# Nanobody design against ribosomal protein bS6

The target is small ribosomal subunit protein bS6 from Candidatus Roizmanbacteria, possibly a single domain of it: MNVYEIAFITADDKAQEQKIVEDIITQHKGKVTQKNDWGERQFVYRMAHLSKGYYYIWNFTIEPDQLFELKKRLNITEQVVRYLILKVD

The starting binder is a nanobody: QVQLVESGGGLVQAGDSLRLSCAASGRTSSLIDMAWFRQAPGKEREFVAAILLELGFAYYADSVRGRFTISKDNAKNTVNLRMNSLKSEDTAIYYCAASTGFPYRDDVRPSLYNYWGQGTQVTVSS

This is the structural model for those sequences.
């Protein structure tokens, strides 16, 4: 198990959108270990016709061999406007 | 392995606008976040504004929100700070900073930043 951070953006600040991301992590045998919600932030440029979105930074654990499949699943998840994952050392 | 160079500082009147630029060079692909800090004489370096480079979010200190705008020029590896409605309280040395990690908390501090420029002076006279 490695520790990672995910920063992701949703269009709305709804529990359902956060649950979708958490479920995807769990489906890949990961576990969310900490949640940090920054709330509404302005985009520097419009994205998906939005000028603002909701920003979250979570810590999670997952086996490294699941990370590629996790990213593939996130890439097709409409509720996630953007995300970036960093390994925590 | 990342160098930051600020430009655009100067002397202006209260109410004026000014645009600062920070050019990043070197191994910039690892950068996650770029920020502006400022330091007035006798004070600690304080957060002004930041941009999450790949995510495209901007965030600001309360004291500058609505007056300052941070932006990124992808073609030039440059982050800009447009400062409108300048006040004498904005007088400071402005530093560009960059980080390889996400800002974990709303209270953004200098210790979170790996790379620093040399600073550019902004002086706002009344």

The site combines strands and a loop. The target's strands present aliphatic residues (Ala7, Ile9, Ile57, Leu84, Leu86), aromatics (Trp38, Tyr55) and charges (Glu5, Asp37, Arg41, Arg82), while the loop adds Phe43, Val44, Tyr45 and Met47. Numbering is sequential along each chain and follows no antibody scheme.

Nothing here has been measured: structures and effects on binding are all computed predictions. Each round applies replacements to the working design, the best so far, and is judged against it.

1. L53P and G56I alter the binder's CDR2, and V108T its CDR3. The starting design has no reliable placement on the target, so the old contacts are unknown. The combination is predicted to be beneficial and becomes the working design. Ile56 lies against target Met47 and Arg82, while Pro53 and Thr108 make no lasting contact. A hydrophobic side chain in place of glycine plausibly supplies an anchor, though the three effects cannot be separated.

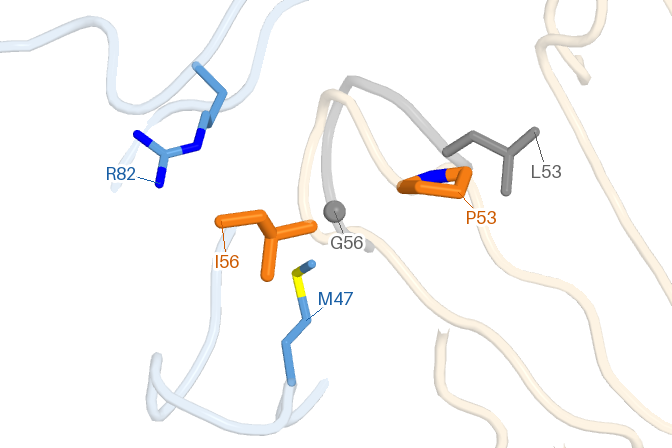
G56I and L53P near target Met47 and Arg82, with old side chains overlaid in gray, new ones in orange and target residues in blue. In every panel, a dashed line is a polar contact in that particular model; the description keeps to bonds found in a majority of the models.

2. E54P replaces a glutamate resting on target Leu84, and I56L changes the residue beside target Met47 and Arg82. This variant is expected to be a much weaker binder and is dropped. It has no dependable bound structure. Proline may distort CDR2, or leucine's different branching may fit poorly.

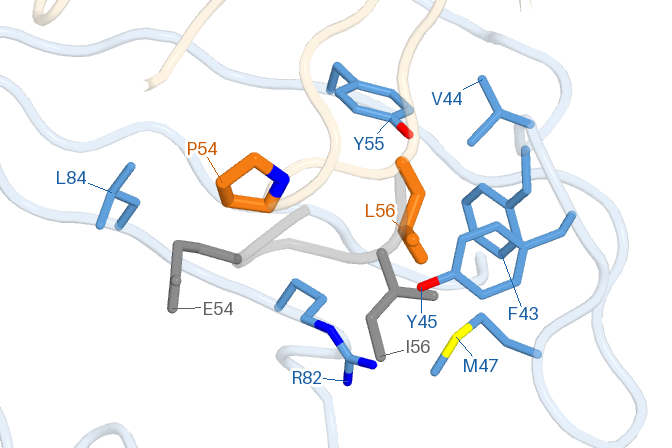
I56L and E54P, with target Val44, Met47, Arg82 and Leu84.

3. L55F, I56L and D106R come together. Binder Leu55 touches target Arg82, Tyr83 and Leu84, Ile56 touches Met47 and Arg82, and Asp106 forms a salt bridge with Arg41. The set is expected to reduce affinity and is not kept. Its placement is uncertain, but facing target Arg41 with another positive charge could hurt, as could reshaping the CDR2 contacts.

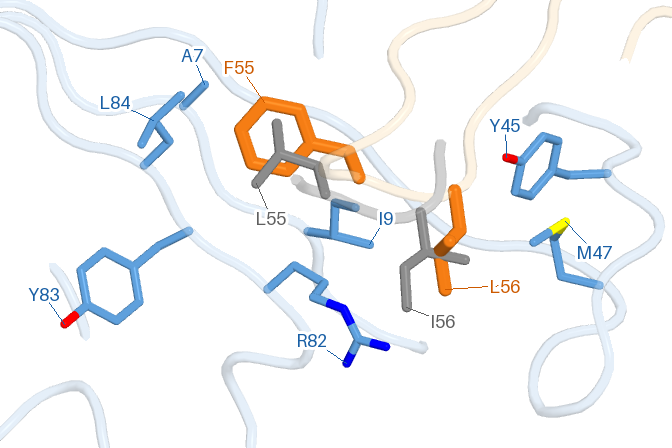
L55F and I56L among target Ala7, Met47, Arg82 and Leu84.

4. L52I and L55V change leucines that meet target Tyr55 and the Arg82 to Leu84 stretch, respectively. F102Y changes a ring covering target Glu5, Ala7, Ile57, Leu84 and Leu86. The prediction is strongly deleterious, and the working design stands. No clear binding mode emerges. Branching next to the backbone may disturb CDR2, and a hydroxyl may be costly on the largely nonpolar patch under position 102.

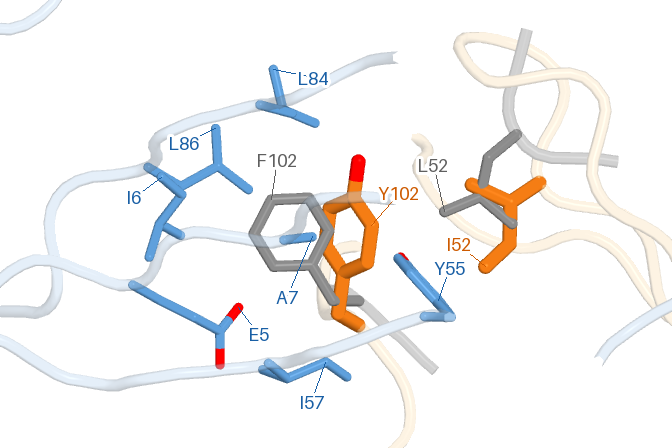
F102Y and L52I, with target Glu5, Ala7, Tyr55 and Leu86.

5. I56D, Y59V and T100L follow. Binder Ile56 contacts target Met47 and Arg82, Tyr59 leans on Trp38, and Thr100 grazes Leu86. Affinity is expected to fall sharply, so all three are discarded. The variant cannot be placed with confidence. Burying a carboxylate at position 56 is a likely cost, and losing the ring at 59 may add to it.

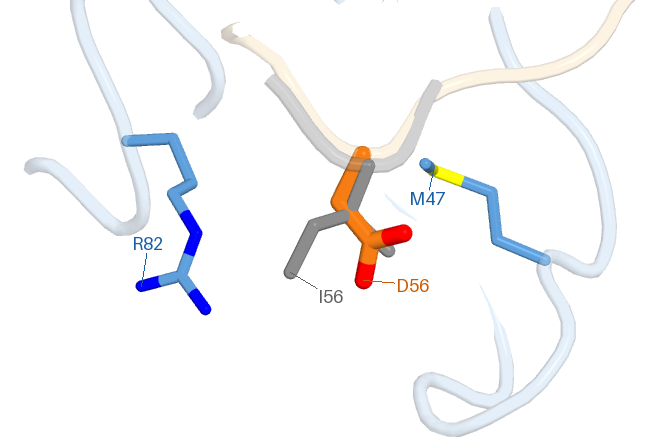
I56D overlaid on the earlier complex, beside target Met47 and Arg82.

6. F57Y adds a hydroxyl to a ring that contacts target Ile9, Trp38 and Tyr55. R105Y replaces a residue sharing a backbone hydrogen bond with target Asp37. The pair is predicted to be highly deleterious and is set aside. Without a trustworthy structure the cause is unclear, though either tyrosine might crowd the interface.

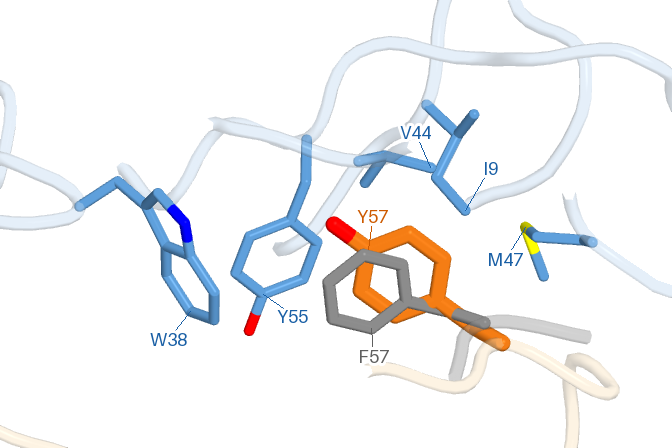
F57Y overlaid on the earlier complex, with target Ile9, Trp38 and Tyr55.

7. Y104D removes a ring lying against target Asn36 and Ile57, and T108V reverts a residue with no persistent contact. The change is predicted to be neutral and is not carried forward. Neither new residue holds a contact. Elsewhere, binder Ile56 gains a backbone hydrogen bond to target Tyr55 and binder Arg105 settles on target Trp38, while Asp106 loses its salt bridge. These gains and losses may cancel.

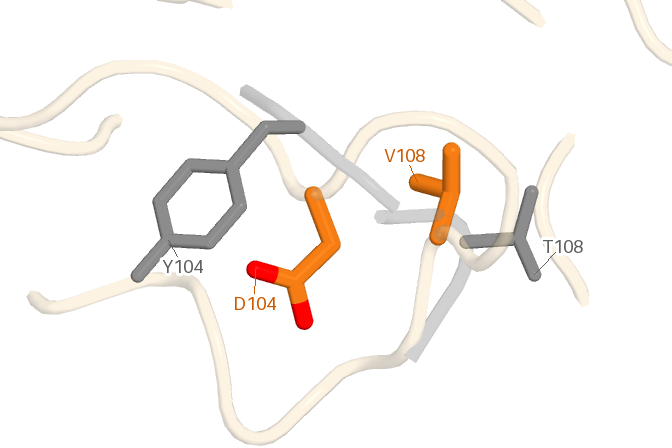
Y104D and T108V, with the old and new binders superimposed.

8. I32R in CDR1 and Y59E in CDR2 replace residues that rest on target Leu86 and Trp38, respectively. A far weaker binder is expected, and neither replacement is retained. The modelled complex is too uncertain to give contacts. Both replacements bring charge to nonpolar surfaces, where shedding water is probably poorly repaid.

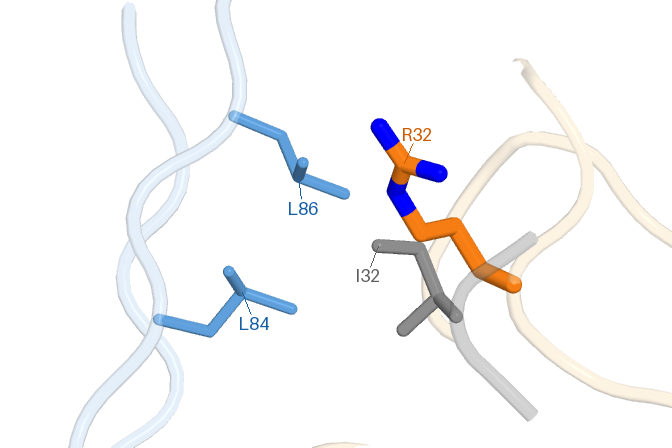
I32R next to target Leu84 and Leu86.

9. F57L alone replaces the ring touching target Ile9, Trp38 and Tyr55. It is expected to enhance affinity and joins the working design. Leu57 keeps target Trp38 and Tyr55 and adds Arg41. Binder Ile56 takes over the contact with target Ile9 and gains a backbone hydrogen bond to Tyr55, while binder Glu54 leaves target Leu84. The smaller, still hydrophobic leucine seems to let CDR2 seat more closely.

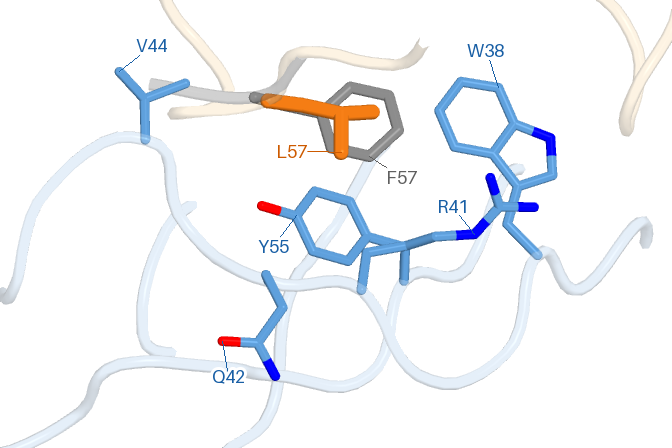
F57L, with target Trp38, Arg41 and Tyr55.

10. L57F restores the ring by target Trp38, Arg41 and Tyr55, A58V enlarges a residue brushing target Val44, and F102P removes the ring on target Glu5, Ala7, Leu84 and Leu86. Together they are predicted to be severely deleterious and are rejected. No reliable arrangement is found. Undoing round 9 probably contributes, and proline could both uncover the hydrophobic patch and bend CDR3.

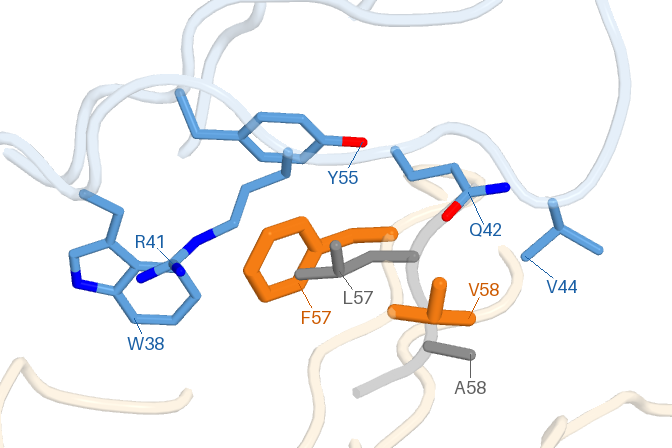
L57F and A58V near target Trp38, Arg41, Val44 and Tyr55.

11. E54K, T100I and F102Y are combined. Binder Glu54 has a backbone hydrogen bond to target Arg82, Thr100 just reaches Leu86, and Phe102 covers Glu5, Ala7, Leu84 and Leu86. The variant is expected to be a weaker binder and is dropped. Lys54 keeps the hydrogen bond and touches target Leu84, but Ile100 has no stable contact and Tyr102 only skims target Glu5. Lost packing at 102 is the most visible explanation, although it is not isolated.

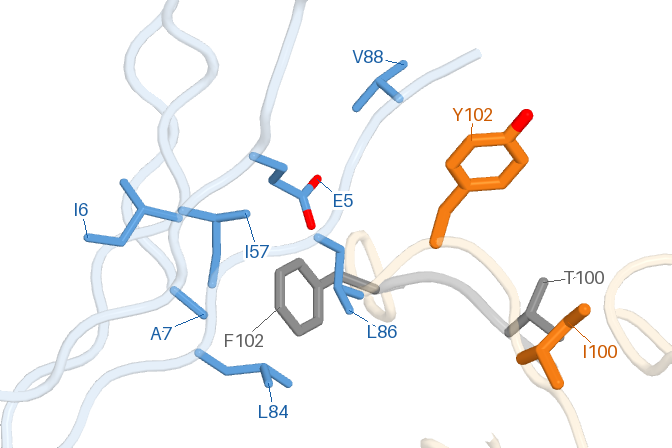
F102Y and T100I, with target Glu5, Ala7, Leu84 and Leu86.

12. I56T changes a residue now surrounded by target Ile9, Phe43, Tyr45, Met47 and Arg82, with backbone hydrogen bonds to target Val44 and Tyr55. This single replacement is expected to reduce affinity greatly, so Ile56 stays. The binder loses its defined position. Threonine branches like isoleucine but is smaller and polar, suggesting that this pocket needs hydrophobic bulk.

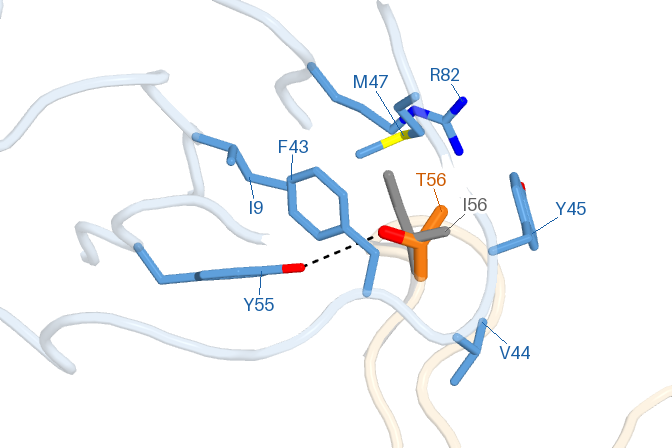
I56T among target Ile9, Phe43, Tyr45 and Met47.

13. L55F enlarges a leucine that sits on target Ala7 and makes a backbone hydrogen bond to target Tyr55. The effect is predicted to be strongly deleterious, and the leucine is kept. No new contacts can be assigned. A rigid ring is probably too large for the space against the strands, which may also bear on round 3.

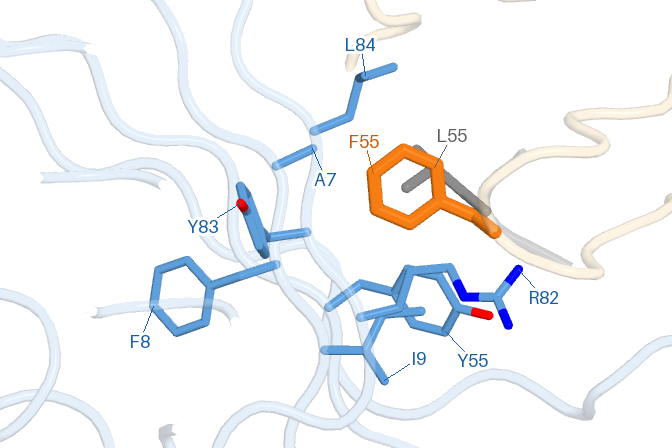
L55F beside target Ala7, Ile9, Tyr55 and Leu84.

14. I56D, now alone, replaces the isoleucine enclosed by target Ile9, Phe43, Tyr45, Met47 and Arg82. Predicted binding is much weaker, leaving the working design unchanged. There is no convincing bound structure. As with threonine, a small polar group appears unsuited to the pocket, and nearby target Arg82 does not seem to compensate for burying a charge.

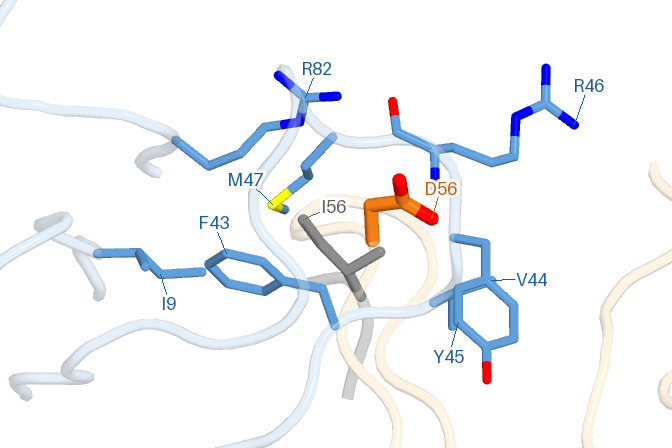
I56D, with target Phe43, Tyr45, Met47 and Arg82.

15. Y104D and R105K alter CDR3. Binder Tyr104 now only grazes target Glu5, while Arg105 lies on target Trp38 and hydrogen bonds to the backbone of Asp37. The pair is predicted to be beneficial, and both enter the working design. Asp104 lightly touches target Trp38, and Lys105 stays against that ring without the Asp37 bond. Binder Ile56 also loses its bond to target Tyr55. These contacts do not explain the gain, though a less positive CDR3 might suit target Arg41.

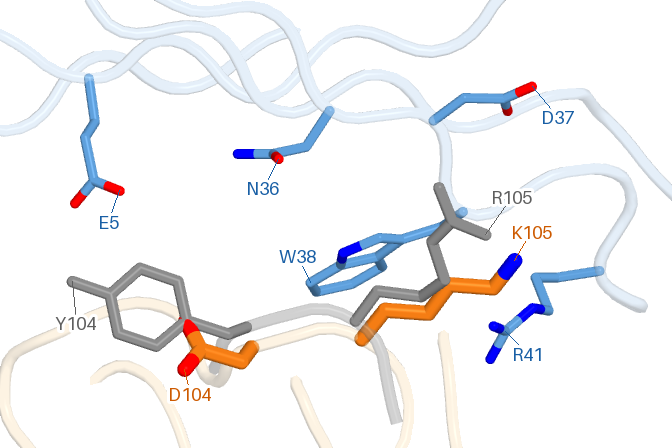
R105K and Y104D near target Glu5, Asp37, Trp38 and Arg41.

16. A58L extends a side chain that scarcely reaches target Val44. It is expected to reduce affinity, and alanine remains. Leu58 does make fuller contact with Val44, so extra contact is not enough in itself. The added bulk may hinder the seating of neighbouring CDR2 residues.

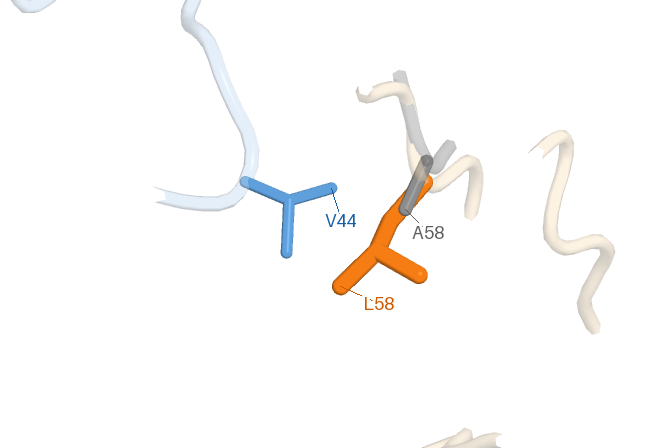
A58L next to target Val44.

17. L57W puts a large aromatic where leucine meets target Trp38, Arg41 and Tyr55. The variant is expected to be a far weaker binder and is discarded. Its position on the target is unresolved. Tryptophan likely overfills the space, consistent with leucine's advantage over phenylalanine.

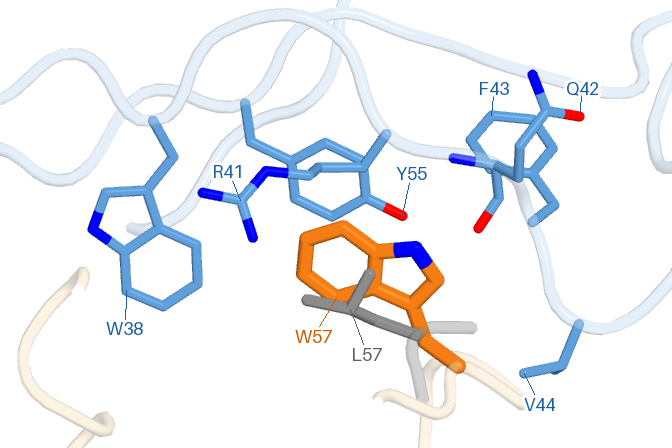
L57W overlaid on the earlier complex, with target Trp38, Arg41 and Tyr55.

18. L57V shortens the same leucine between target Trp38, Arg41 and Tyr55. A large loss of affinity is predicted, so Leu57 is retained. No well-defined complex results. Valine may fall short of these partners or crowd the backbone, implying that the position depends on shape as well as size.

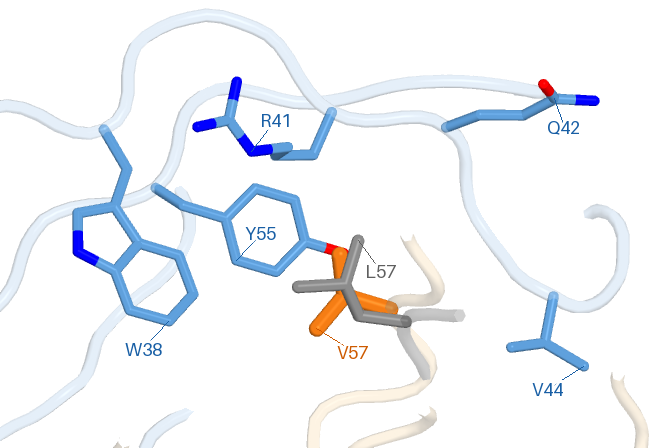
L57V among target Trp38, Arg41, Val44 and Tyr55.

19. L57F and K105R restore two original residues. Binder Leu57 contacts target Trp38, Arg41 and Tyr55, and Lys105 also rests on Trp38. The double reversion is predicted to be highly deleterious and is not adopted. Both positions keep those partners, but Arg105 comes close to the like charge of target Arg41. Binder Asp106 loses its salt bridge to that arginine, and Ile56 loses its packing against target Val44. Repulsion and a shifted CDR2 may both contribute.

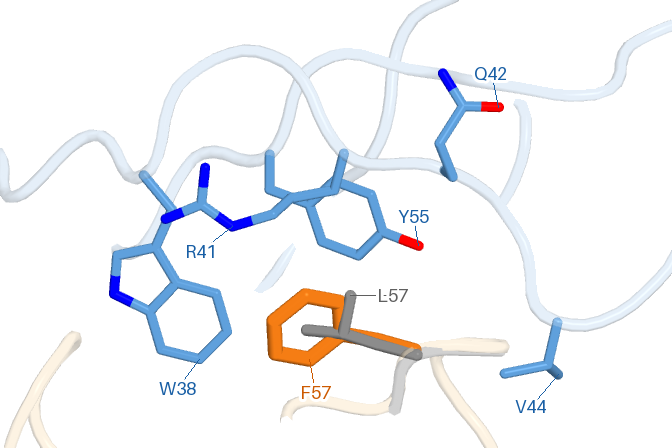
L57F beside target Trp38, Arg41, Val44 and Tyr55.

The best design overall comes from round 15 and carries L53P, G56I, F57L, Y104D, R105K and V108T: QVQLVESGGGLVQAGDSLRLSCAASGRTSSLIDMAWFRQAPGKEREFVAAILPELILAYYADSVRGRFTISKDNAKNTVNLRMNSLKSEDTAIYYCAASTGFPDKDDTRPSLYNYWGQGTQVTVSS

It is expected to be a much stronger binder than the starting nanobody, although confidence in its modelled interface is only moderate.

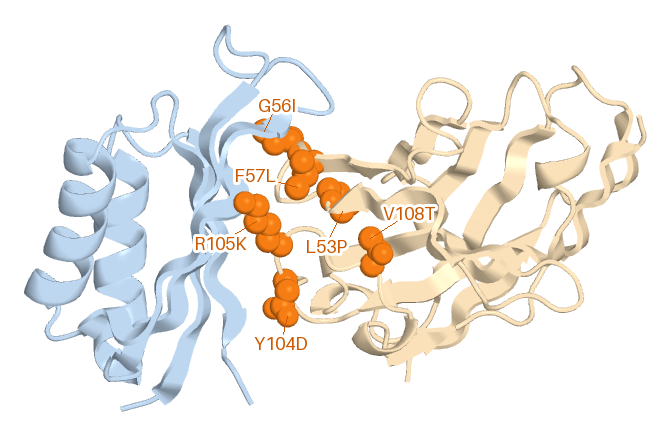
The whole final complex, with the target in pale blue, the binder in pale orange and side chains that differ from the start as orange spheres.

Against this target, the predictions favor three closely fitted aliphatic side chains in the binder's CDR2, each supported by single replacements. Leu55 sits on target Ala7. Ile56 nests against the target loop at Phe43, Val44, Tyr45 and Met47 and pairs its backbone with Val44. Leu57 fits among target Trp38, Arg41 and Tyr55. Beside them, binder Glu54 contributes a backbone hydrogen bond to target Arg82, and alanine is preferred to leucine at 58.

Support for the other positions is less direct, since they change only in combinations or not at all. The predictions favor a nonpolar ring at binder position 102, over target Ala7, Ile57, Leu84 and Leu86, and a hydrophobic residue at 32 against target Leu86. Binder Pro103 and Lys105 cover target Trp38, and an acid at 106 pairs with target Arg41.

In the binder, the predictions argue against small polar or acidic residues at 56, phenylalanine at 55, aromatics or valine at 57, and extra bulk at 58. More tentatively, they disfavor tyrosine or proline at 102, charge at 32 or 59, and arginine close to target Arg41.